Client: The target is a glycosyltransferase: MPKSPESSVLVMQFSKWPEEGRVKTRLMPALGASGALAAHVRLSLEVLDNLIASGFPIQFWWDRALDHAPEAAAPVLSKLDLAQITTGIQQGENLGQRMEAALAQVLENHDKALVVGSDCPSVDPDYVRQAVAELDMSDVVLGPSNDGGYVMIGARRVVAGMLDGVNWGTGSVLDQTCTRMAGLGLSVSLLPPRWDVDEPEDWQRFLNQSPG

The starting nanobody, numbered sequentially, is: QVQLVESGGGLVQTGGSLRLSCAASGRTSSIKSIGWFRQAPGKEREFVSSINLDGGSTFYANSVKGRFTISRDNAKNTVYLQMNSLKAEDTAVYYCAASPFRFTTTSLQRLYAYWGQGTQVTVSS

Consultant: All structures and outcomes here are computed predictions, not assay measurements.

Client: The first trial is T104S + T105V, in the binder's CDR3. What happens?

Consultant: Predicted binding is sharply reduced. In the parent, T104 hydrogen-bonds to the target's Q130 and L190 backbone and rests against E134 and L191, while T105 meets P192. The variant cannot be placed reliably, and neither edit can be singled out.

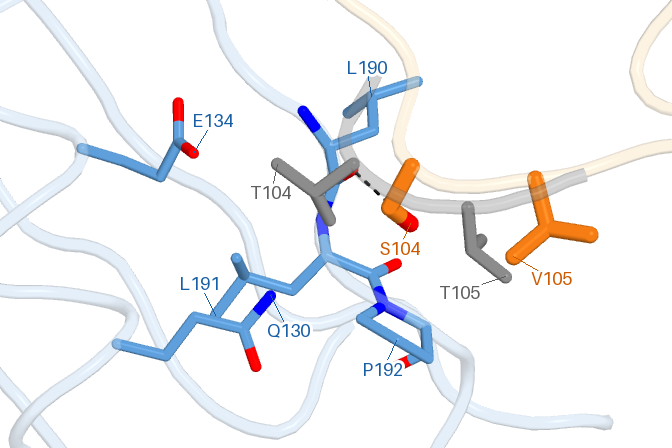
T104S + T105V near target Q130, E134 and L190 to P192, with old side chains gray, new ones orange and target residues blue. The close-ups each come from a single predicted structure, whose polar contacts are dashed; only those that persist from model to model count as bonds in the text.

Client: What about F101->V, also in CDR3?

Consultant: Predicted binding is essentially unchanged, so the parent stays. The phenylalanine covers target C178, A182, V188 and L190, while valine reaches only C178 and L190. Binder P100 picks up A182, perhaps compensating, though T105 loses target P192 and L111 loses L190.

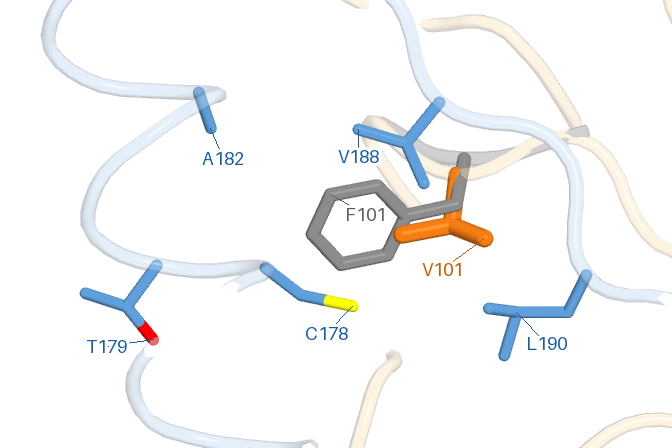
F101->V beside target C178, A182, V188 and L190.

Client: And G55->L + L108->M, in CDR2 and CDR3?

Consultant: This is a far poorer predicted binder. Leucine 55 leans on target M137, which glycine only grazed, and methionine 108 skims target L174 as leucine did. These contacts don't explain the drop.

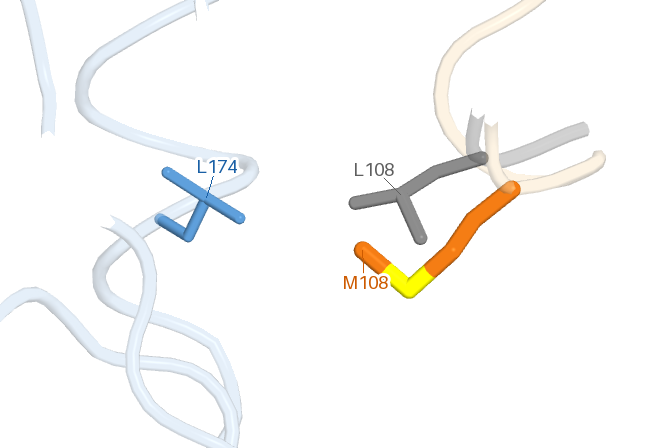
L108->M beside target L174.

Client: How does F103->W in CDR3 fare?

Consultant: Predicted affinity is much lower. Either ring lies against target L190, but binder L111 now loses its contact with that residue. The bulkier indole may disturb how the loop settles there.

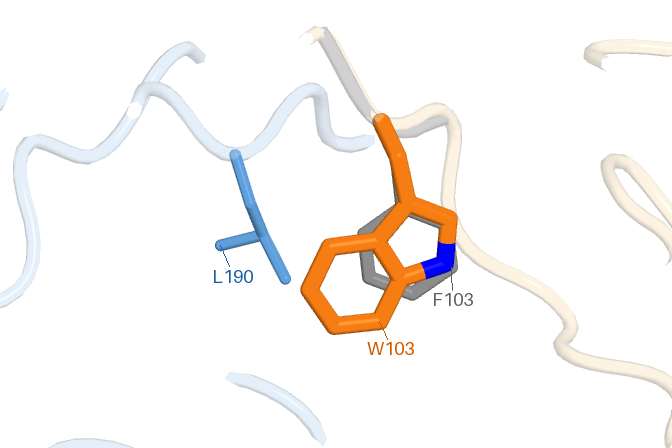
F103->W beside target L190.

Client: What comes of L108->Y + R110->Y in CDR3?

Consultant: The predicted effect is strongly negative. Tyrosine 110 still touches target D175 but cannot form arginine's salt bridge, and tyrosine 108 finds no consistent partner. The lost charge pair is a plausible cause, though this trial cannot separate the edits.

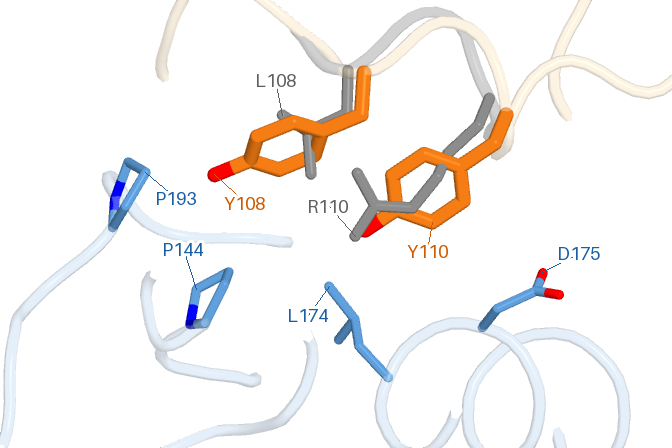
L108->Y + R110->Y near target P144, L174, D175 and P193.

Client: And L108->Y alone?

Consultant: Predicted binding is improved, and this becomes the parent. Where leucine only brushed target L174, tyrosine lies against P144 and L190 and hydrogen-bonds to the L191 backbone. A ring with a polar tip seems to suit nonpolar side chains beside exposed backbone. This also implicates R110->Y in the previous loss.

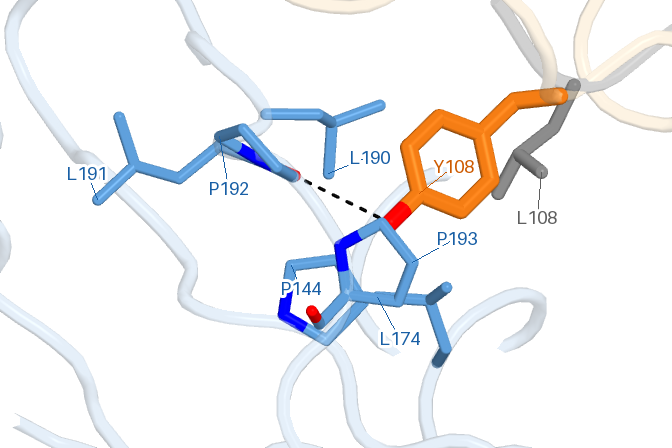
L108->Y among target P144, L174, L190 and L191.

Client: What does F103->L do to this parent?

Consultant: It is markedly inferior by the score. Leucine still meets target L190, while binder R102 adds contact with E134 and Y108 with P193. The contacts don't account for the loss, but the aromatic ring may help shape the loop.

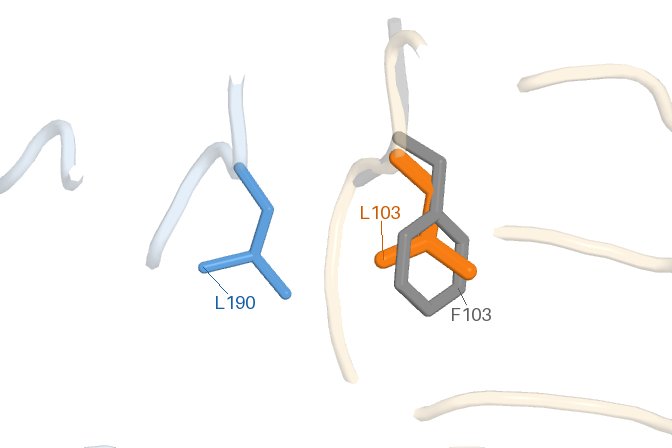
F103->L beside target L190.

Client: How about F103->W, now with Y108 present?

Consultant: Predicted binding is again greatly reduced. The parent holds F103 against target L190, but the variant has no dependable modelled placement. Being aromatic is apparently not enough, and size may matter too.

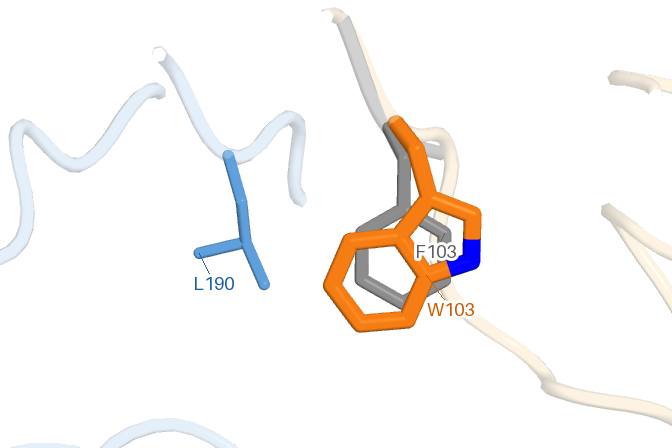
F103->W next to target L190.

Client: Next is Y108->W + L111->I, both in CDR3.

Consultant: The pair gives a much poorer predicted binder. The edits replace Y108, with its bond to the target backbone, and L111, which began against target C178 and L190. The new arrangement is too uncertain to interpret, so either could be responsible.

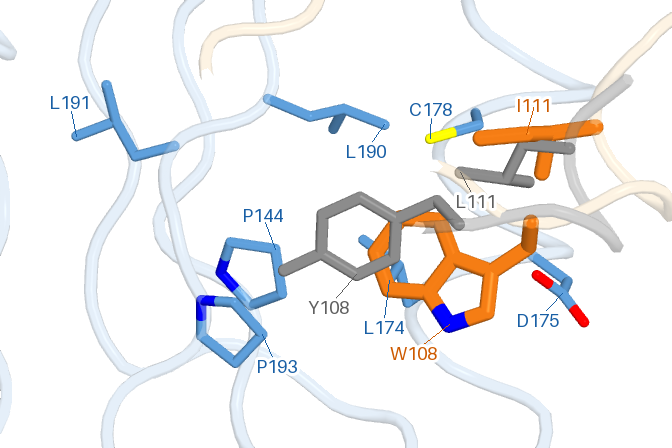
Y108->W + L111->I near target P144, C178, L190 and L191.

Client: What of F103->L + Y108->F?

Consultant: Predicted affinity is far lower. Leucine 103 keeps target L190. Phenylalanine 108, lacking the hydroxyl, loses the L191 bond and touches P144, L174 and P193, while binder T104 loses target E134. F103->L was already costly alone, so the hydroxyl's worth remains unclear.

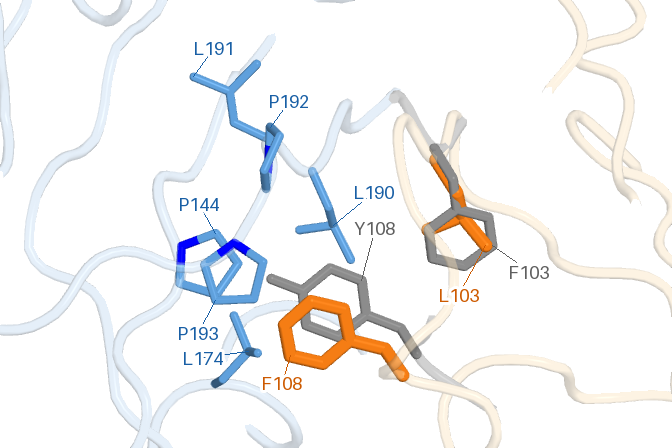
F103->L + Y108->F near target P144, L174, L190 and P193.

Client: And Y108->L + L111->I?

Consultant: The predicted effect is heavily negative. Reverting to leucine gives up the tyrosine that reached target P144, L190 and L191, and no trustworthy complex emerges. The starting design had one with L108, so isoleucine's branching near the backbone may fit poorly at 111.

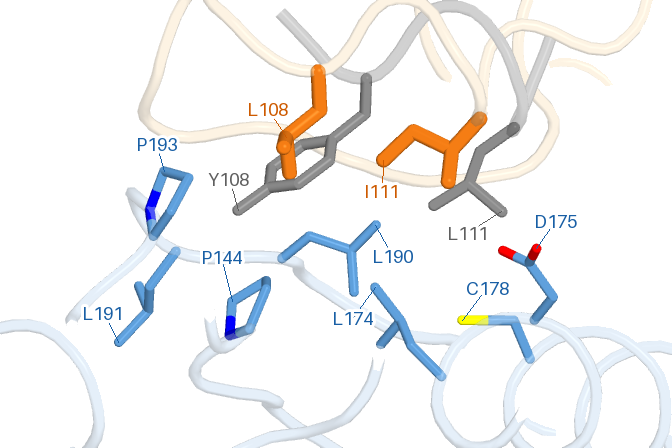
Y108->L + L111->I near target P144, C178, L190 and L191.

Client: What does Y108->D give?

Consultant: Predicted binding is severely reduced. Tyrosine's contacts with target P144, L190 and L191 disappear, and aspartate makes no lasting ones. It is probably too short and too charged for this largely nonpolar patch.

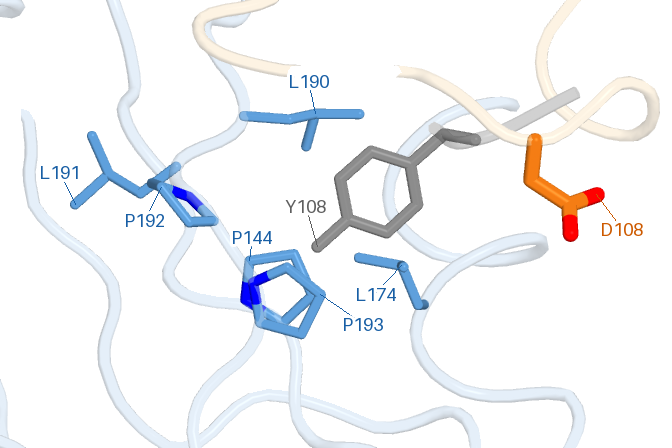
Y108->D near target P144, L190 and L191.

Client: How about D54->N in CDR2 + A113->L in CDR3?

Consultant: This is a better predicted binder, and both edits enter the parent. Neutral asparagine settles against target M137, which aspartate hardly reached, and binder T104 regains its bond to Q130. Neither residue at 113 engages the target consistently. Removing a charge beside methionine may help, but neither edit is isolated.

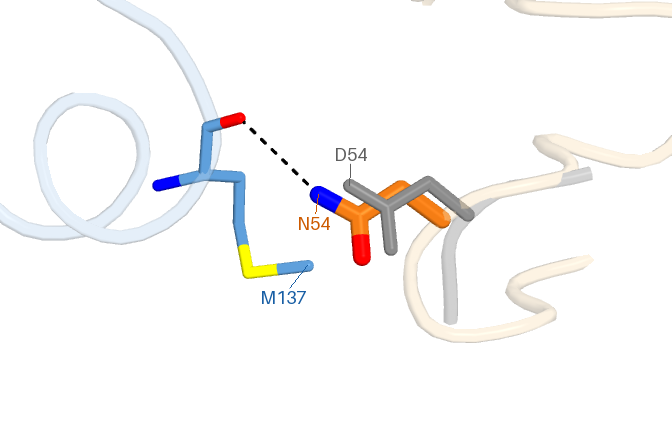
D54->N beside target M137.

Client: What follows from R102->K + T104->D in CDR3?

Consultant: The variant is far inferior by the score. In the parent, R102 forms a salt bridge with target E134, touches M137 and S189, and pairs its backbone with V188 and L190. With both edits, the binding mode is unresolved. Lysine keeps the charge but may not reproduce arginine's geometry, and aspartate 104 could repel E134.

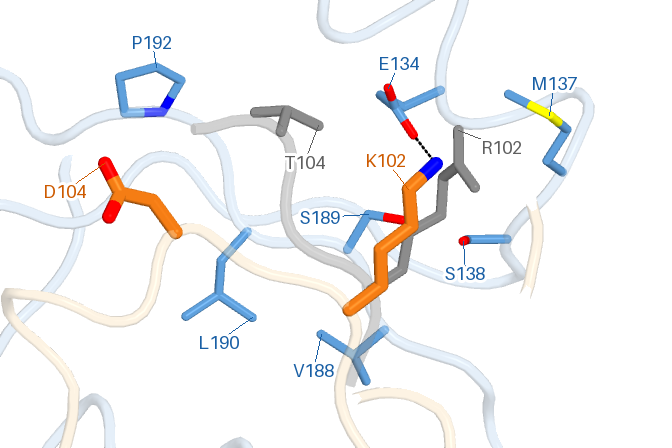
R102->K + T104->D near target E134, M137 and V188 to L190.

Client: And T106->S, further along CDR3?

Consultant: Predicted binding is about the same, and the parent is kept. Neither side chain has a regular target partner, which may explain the tolerance. Binder S107 gains target P193, while T104 loses its Q130 bond.

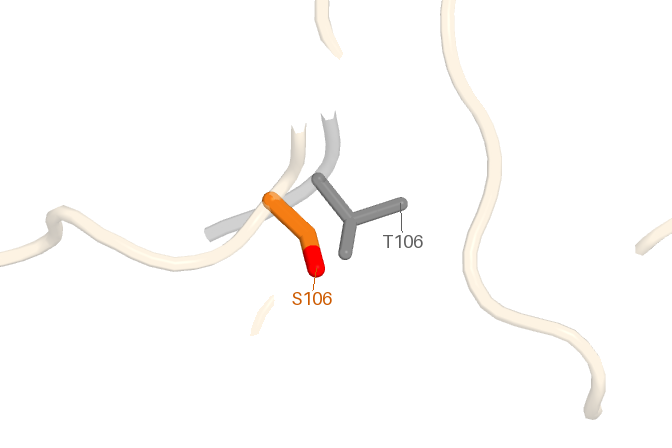
T106->S, with no target residue close enough to be drawn.

Client: What about R102->Y?

Consultant: Predicted affinity is substantially lower. The backbone bonds to target V188 and L190 survive, as does contact with S189, but the E134 salt bridge and M137 contact go, along with binder T104's bond to Q130. Backbone pairing alone seems insufficient.

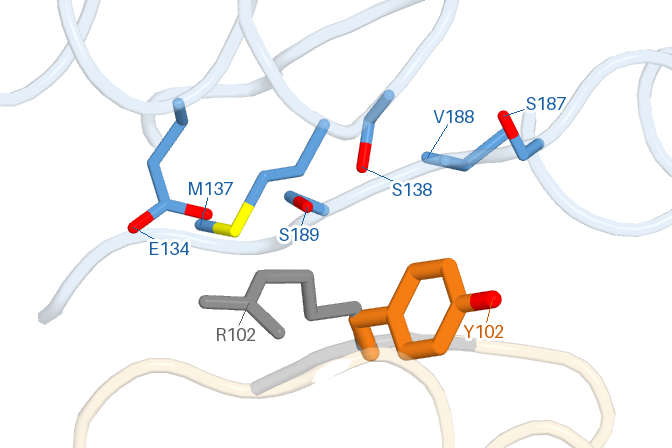
R102->Y near target E134, M137, V188 and S189.

Client: How does F103->V do?

Consultant: Predicted binding is strongly reduced. Valine scarcely reaches target L190, and binder Y108 loses its bond to L191. With leucine and tryptophan also unfavorable, phenylalanine's particular size and shape appear to matter.

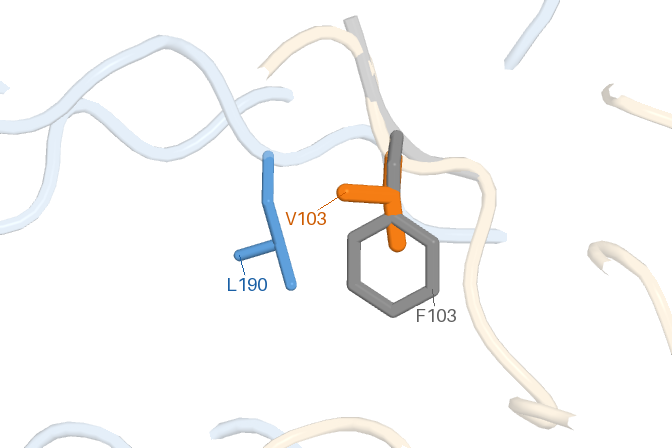
F103->V beside target L190.

Client: And N54->F + R102->T?

Consultant: The predicted effect is very negative. Phenylalanine 54 keeps contact with target M137. Threonine 102 retains the backbone pairing and S189 but loses E134 and M137. That echoes R102->Y, though N54->F may contribute.

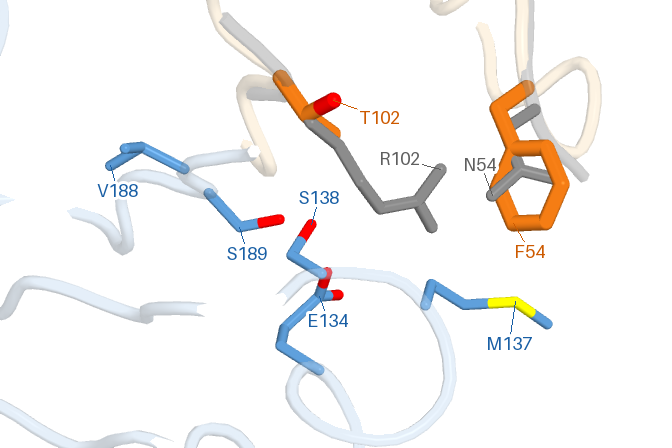
N54->F + R102->T near target E134, M137, V188 and S189.

Client: Which design is best overall?

Consultant: The one carrying D54->N + L108->Y + A113->L. It is a better predicted binder than the start, with a confidently modelled interface.

Its sequence is: QVQLVESGGGLVQTGGSLRLSCAASGRTSSIKSIGWFRQAPGKEREFVSSINLNGGSTFYANSVKGRFTISRDNAKNTVYLQMNSLKAEDTAVYYCAASPFRFTTTSYQRLYLYWGQGTQVTVSS

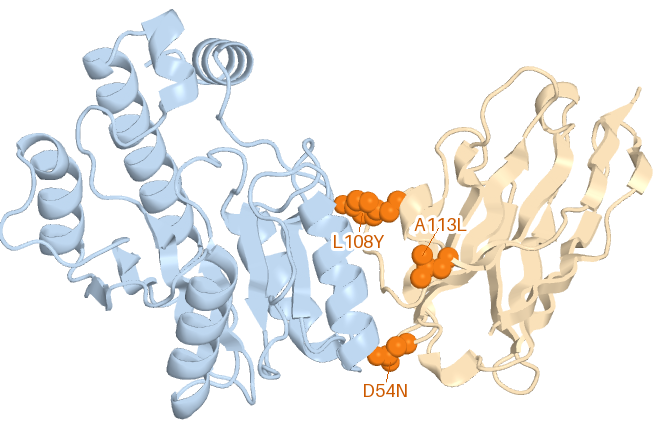
The final complex, with the target pale blue, the binder pale orange and side chains differing from the start as orange spheres.

Client: So what does this target want from a binder?

Consultant: The predictions favor a CDR3 that pairs with the target's V188 to L190 strand through the backbone of binder residues 102 and 104. Arginines on either side, R102 and R110, meet the acidic target residues E134 and D175. Around target L190, they favor phenylalanine at 103, leucine at 111 and tyrosine at 108, which also bonds to the L191 backbone.

Binder T104 and T105 are worth keeping, although they change only in paired edits. N54 against target M137 is favored together with L113. Position 101 tolerates a smaller hydrophobic residue, and 106 accepts serine.

The predictions argue against removing either arginine's charge, making residue 103 larger or smaller, or putting aspartate at 108. A conservative edit is not necessarily safe here, since F103->L keeps its target contact yet greatly lowers predicted affinity.